Substitutions in a minibinder against a putative pre-16S rRNA nuclease

The target was a putative pre-16S rRNA nuclease from Alphaproteobacteria.

Target sequence: MDATNPAELAQFADALQGSGRLLGIDLGTKTIGLAISDENWAISSPVRTIKRTKFTPDVQAMLEFATAERVSGIVIGLPLNMDGSEGPRAQSSRAFARNLSRLTELPIQLWDESLSTSEALEGVSAKKAAQMKADGKLDALAASLILQGCCDAMRALPPR

Starting binder sequence: DDDDDDDDDDEESEEERLLLEIARAFYEAFAKHFRKHSGSLGESEVDEYLEEWFRGFRKVLLQ

All structures and binding outcomes here were computed predictions, with no experiment behind them.

F34M, in the binder's first helix, was predicted to be unfavorable for binding. Phe34 had rested against the target's loop residue Ile43 and helical Gln148, whereas the methionine candidate could not be placed on the target with confidence. A flexible chain was probably a poor stand-in for the flat, rigid ring. The starting design remained the incumbent.

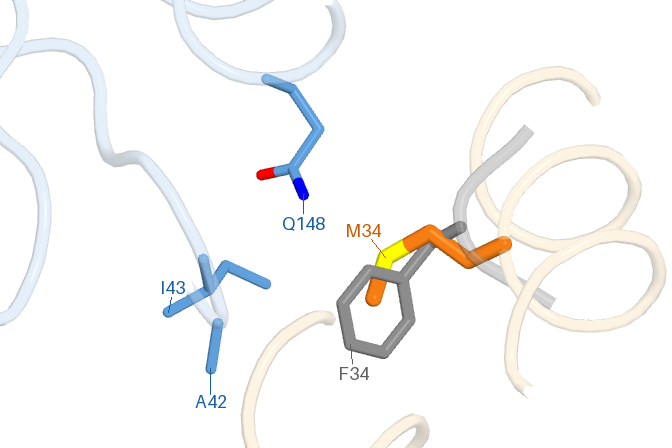
F34M laid onto the earlier design's pose, with the old side chain in gray, the new one in orange and target Ala42, Ile43 and Gln148 in blue. These views use one predicted model apiece and draw its polar contacts as dashes; a bond that most other predictions lack is treated as absent in the text.

The predicted effect of A29P, also in the first helix, was neutral. Ala29 had touched target Glu119 and Ala120, while proline found no consistent partner. Binder Leu18 also left target Lys128, and binder Trp53 lost its hydrogen bond to target Ser144. Proline usually strains a helix, and the contacts did not explain why it was tolerated. It was not kept.

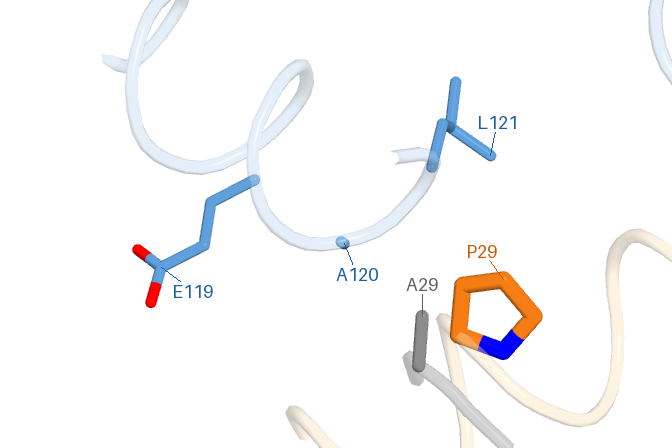
A29P beside target Glu119, Ala120 and Leu121.

With G56A engineered into its second helix, the binder was expected to be a tighter partner. Gly56 had only grazed Pro46 on a target strand, and the added methyl group settled against that ring. Binder Trp53 gained a hydrogen bond to the backbone of target Ser44 and contact with Leu141, while binder Phe26 traded target Ala120 for Met132. Alanine plausibly filled a small gap and steadied the helix. This candidate became the incumbent.

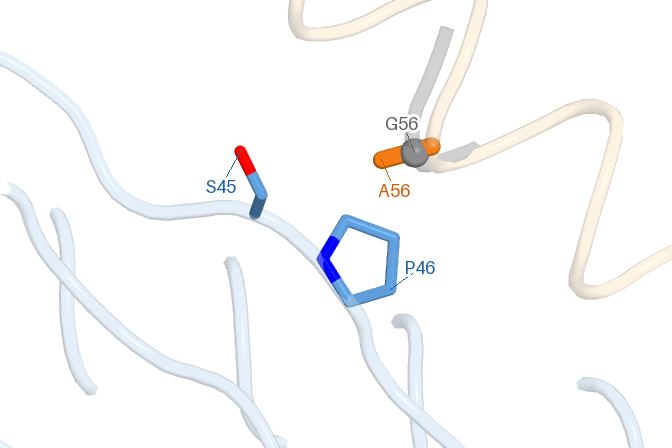
G56A next to target Ser45 and Pro46.

A56W, at the same position, was modelled as unfavorable for binding. Tryptophan lay against target Ser45 and Val47 instead of Pro46. Binder Trp53 picked up target Ser45 but lost a hydrogen bond to Ser144, and the binder's Phe26 and Phe30 came away from target Val124 and Leu145, respectively. The indole seemed too large for a space that suited a methyl group, so Ala56 stayed.

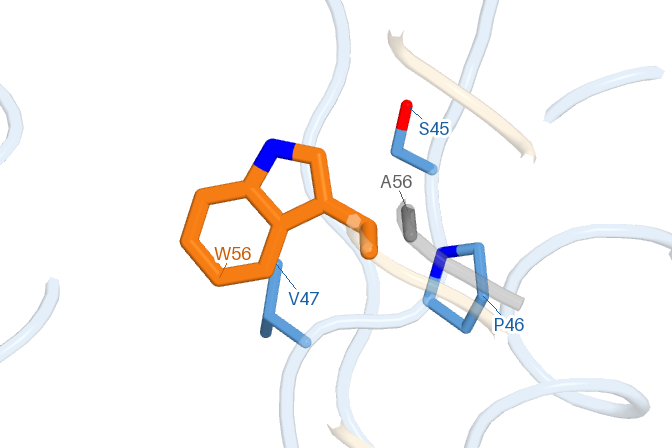
A56W with target Ser45, Pro46 and Val47.

The computed effect of F30L on binding was strongly negative. From the first helix, Phe30 had spanned the target's loop residue Ile43 and helical Leu145 and Gln148. With leucine, no reliable bound arrangement emerged. Hydrophobicity alone was apparently insufficient, which suggested that the ring's breadth was needed to cover this patch. Phe30 was retained.

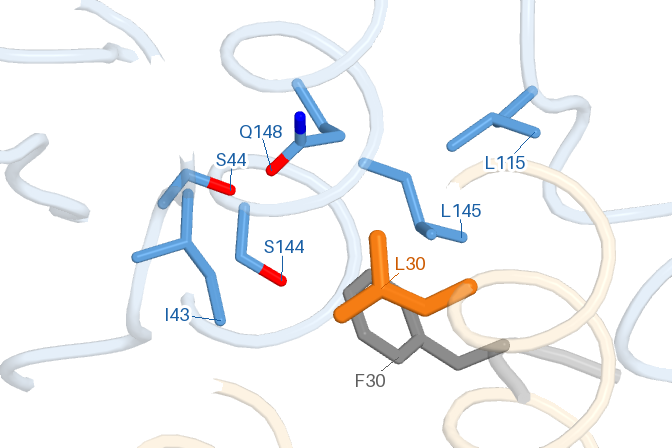
F30L among target Ile43, Ser44, Leu115, Ser144, Leu145 and Gln148.

Building I22Y into the first helix left the binder an essentially unchanged partner in the prediction. Ile22 had contacted target Lys128 and Met132, and tyrosine reached Val124, Met132 and Leu138. Meanwhile binder Phe26, a turn away, gave up target Leu121, Met132 and Leu138 and gained Leu145. The rings appeared to compete for the same nonpolar surface, with no net benefit, and the incumbent stood.

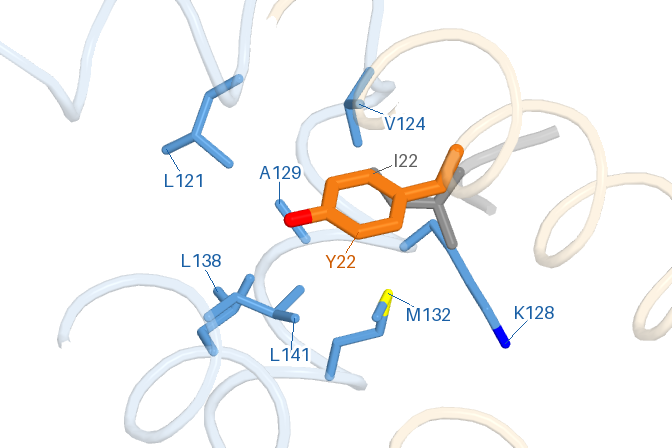
I22Y near target Leu121, Val124, Lys128, Met132 and Leu138.

E21L was predicted to be neutral for binding. Glu21, in the first helix, had formed a salt bridge with target Lys128 in the starting model, but it had no stable target contact in the incumbent. Leucine made none either, so the position probably contributed little to the interface. The substitution was set aside.

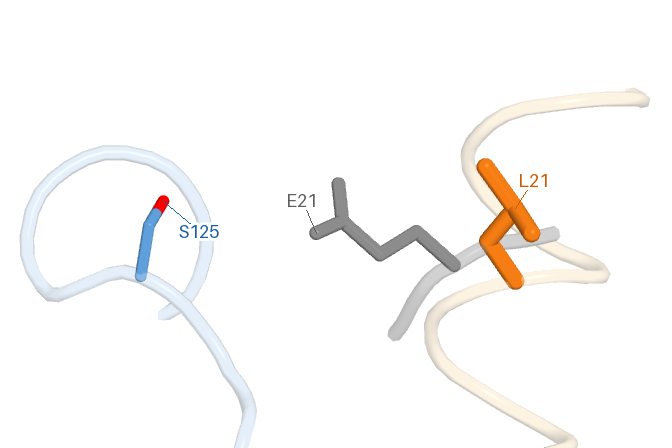
E21L shown with target Ser125.

The modelled effect of V60Y, near the end of the second helix, was negative. Val60 had nestled against target Pro46, Val47 and Ala140. Tyrosine kept those, added target Arg48 and Lys137, and hydrogen-bonded to Thr49 and the backbone of Gly136 and Lys137. However, the binder shifted. Its Ile22 lost target Lys128 and its Phe26 lost target Val124 and Met132, although Phe26 gained target Ala120 and binder Leu19 reached Met132. Accommodating the ring may have cost more across the interface than it earned locally, and valine stayed.

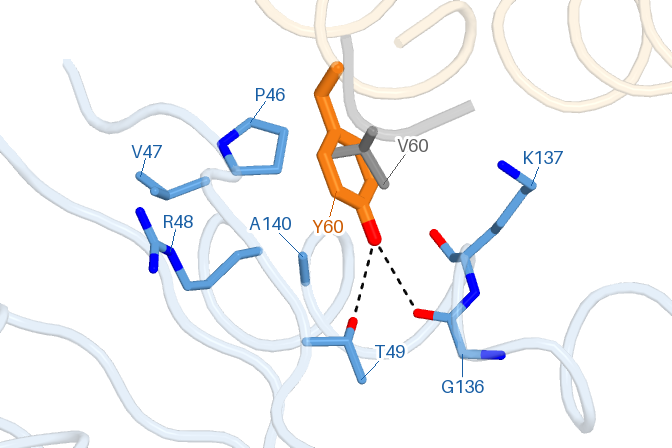
V60Y with target Pro46, Val47, Arg48, Thr49, Gly136, Lys137 and Ala140.

Once F26V was introduced into the first helix, the target was expected to find the binder a tighter partner. Phe26 had contacted target Leu121, Val124, Met132, Leu138 and Leu141. Valine touched just Ala120 and Leu141, while binder His33 newly met target Leu115. The reduced packing did not itself explain the gain, though a smaller side chain may have let the helix sit more comfortably. The new incumbent carried G56A and F26V.

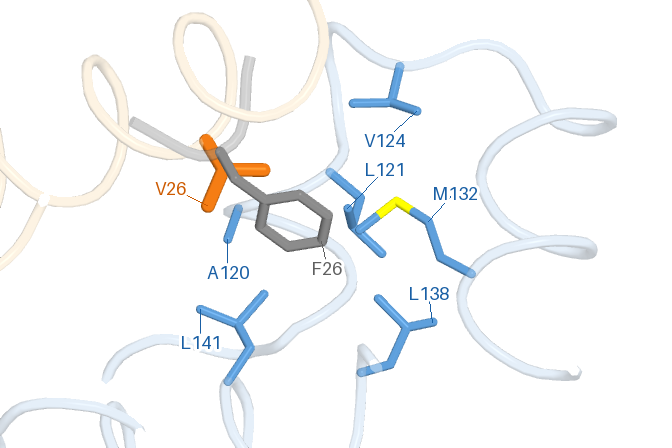
F26V among target Ala120, Leu121, Val124, Met132, Leu138 and Leu141.

Y49K, in the second helix, was computed to be neutral for binding. Tyr49 had hydrogen-bonded to target Asp38 and leaned on the loop residues Ala42 and Ile43. Lysine formed a salt bridge with Asp38 and still touched Ile43. One pairing of polar tip and nonpolar body seemed about as useful as the other, and tyrosine was kept.

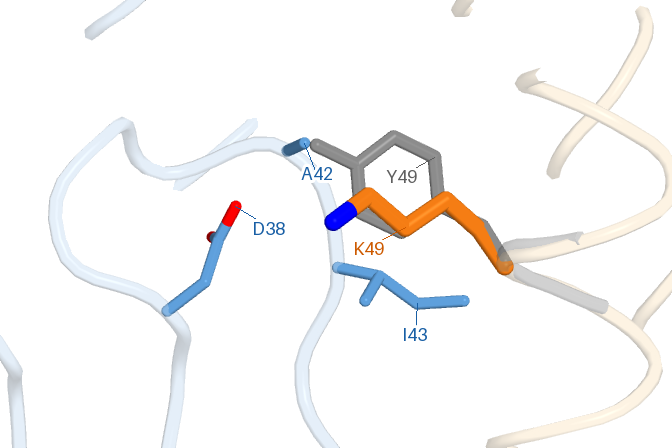
Y49K beside target Asp38, Ala42 and Ile43.

The predicted effect of F34K on binding was severely negative. In the incumbent, Phe34 had covered target Ile43, but the lysine candidate yielded no trustworthy complex. Losing the ring and placing a charge beside that hydrophobic residue was a likely cause, though there were no new contacts to check this against. The incumbent was unchanged.

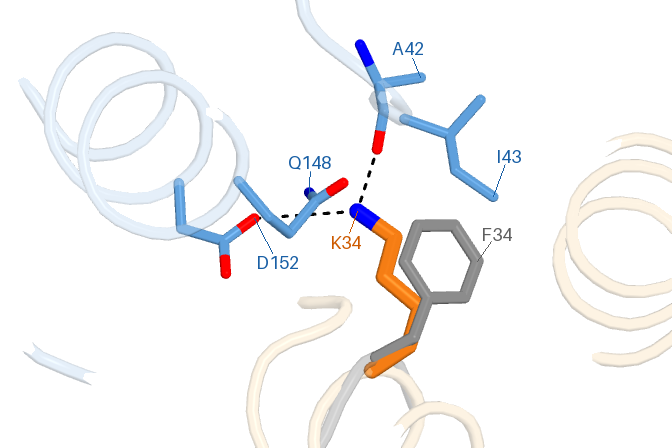
F34K with target Ala42, Ile43, Gln148 and Asp152.

With I22M in place, the binder was expected to hold the target about as tightly as before. Ile22 had lain against target Val124, Lys128 and Met132, and methionine retained Val124 and Met132. As with tyrosine, giving up the Lys128 contact appeared to cost little. Methionine was not carried forward.

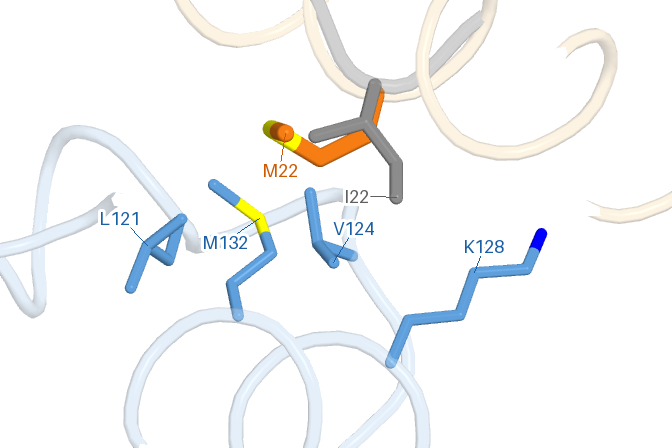
I22M near target Leu121, Val124, Lys128 and Met132.

Y49L was neutral for predicted binding. Leucine kept tyrosine's contact with target Ile43 but dropped Ala42 and the hydrogen bond to Asp38. Binder His33 also lost its hydrogen bond to target Asp152. Neither bond seemed essential, and what tyrosine, lysine and leucine shared here was packing against Ile43. The incumbent again stood.

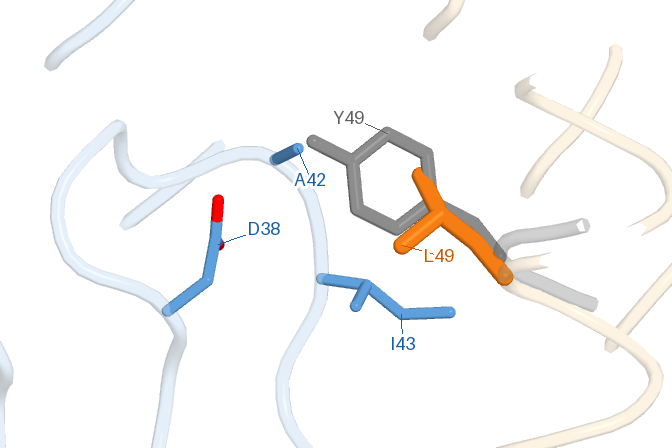
Y49L beside target Asp38, Ala42 and Ile43.

The effect of H33V, in the first helix, was computed to be negative. His33 had rested on target Leu115 and hydrogen-bonded to Asp152, whereas valine merely brushed Glu119. The bond between binder Tyr49 and target Asp38 also disappeared. Since Y49L had shed the same hydrogen bonds without a clear penalty, the short valine's failure to reach Leu115 was perhaps the more important loss. His33 stayed.

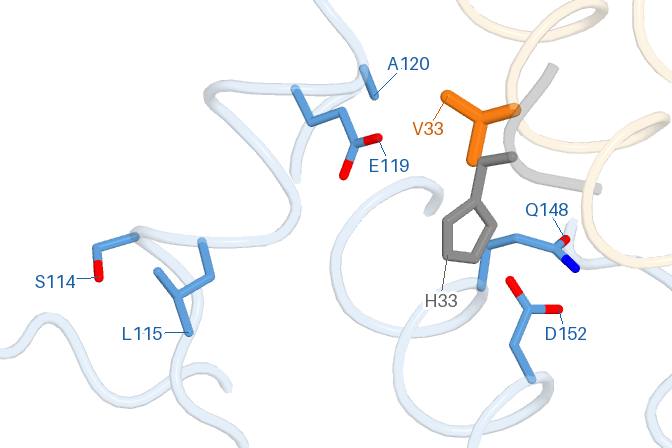
H33V among target Ser114, Leu115, Glu119, Ala120, Gln148 and Asp152.

Engineering H37K into the end of the first helix gave a partner of much the same predicted strength. Like histidine, lysine lay against target Asp152 and made a backbone hydrogen bond to Arg155. A main-chain bond needs no particular side chain, which probably explained the tolerance, and the new charge formed no salt bridge with Asp152. Histidine was retained.

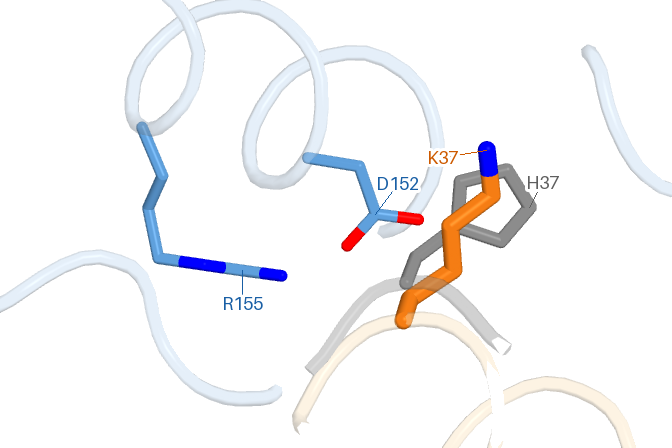
H37K next to target Asp152 and Arg155.

F34W was predicted to be highly unfavorable for binding. Where Phe34 had sat on target Ile43, tryptophan left the binder without a dependable placement. Aromatic character alone was evidently not enough. Together with methionine and lysine, this suggested a site matched to the size and shape of phenylalanine, which was kept.

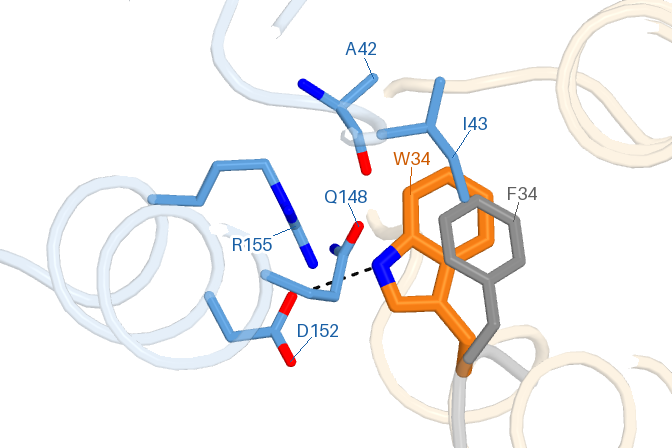
F34W with target Ala42, Ile43, Gln148, Asp152 and Arg155.

The modelled effect of I22A on binding was positive. Alanine gave up isoleucine's contact with target Lys128 but still touched Val124 and Met132. Earlier in the same helix, binder Glu15 gained a hydrogen bond to target Gln131, and binder Leu19 met target Met132. Tyrosine and methionine had made little difference here, so removing bulk plausibly let this stretch of helix approach the target more closely. I22A was adopted.

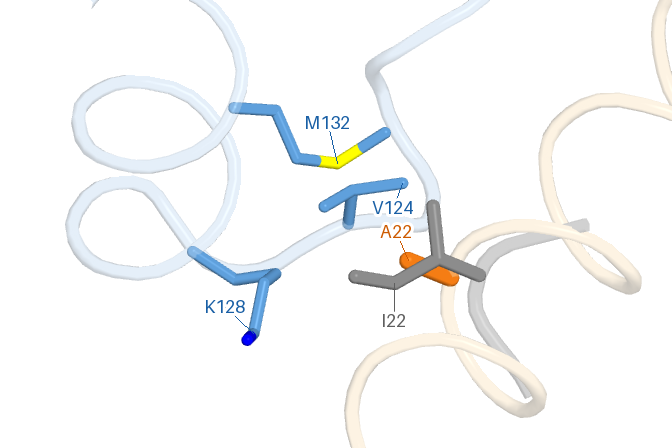
I22A near target Val124, Lys128 and Met132.

The best design overall combined I22A, F26V and G56A. Its predicted binding was far better than that of the starting design, and its interface was modelled with confidence.

Final binder sequence: DDDDDDDDDDEESEEERLLLEAARAVYEAFAKHFRKHSGSLGESEVDEYLEEWFRAFRKVLLQ

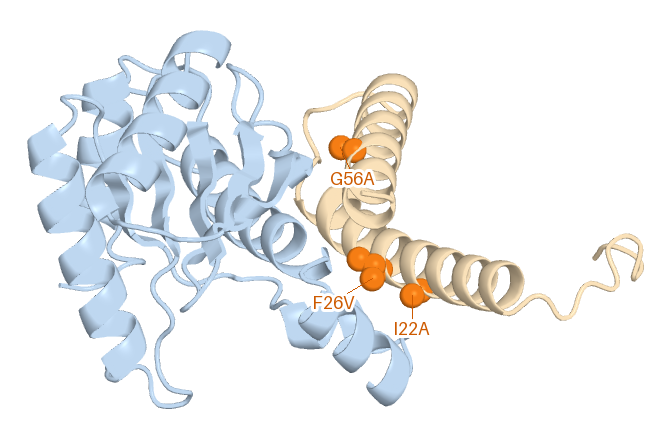
The whole final complex, with the target in pale blue, the binder in pale orange and the side chains from I22A, F26V and G56A as orange spheres.

Overall, the predictions favored a binder with phenylalanine at positions 30 and 34, covering target Ile43 and its surroundings, and with His33 reaching target Leu115 and Asp152. They preferred small nonpolar side chains at the other sensitive positions: Ala22 against target Val124 and Met132, Val26 against target Leu141, and Ala56 and Val60 against the target strand around Pro46. Binder Trp53, Phe57 and Leu61 also lined the interface but were never varied, so their requirements remained open. Binder positions 21, 37 and 49 tolerated the replacements tried, as did position 29, without predicted gain. The substitutions to avoid were those that replaced either of the two phenylalanines at 30 and 34, shortened His33 to valine, or put large aromatics at 56 or 60, even when these added local contacts.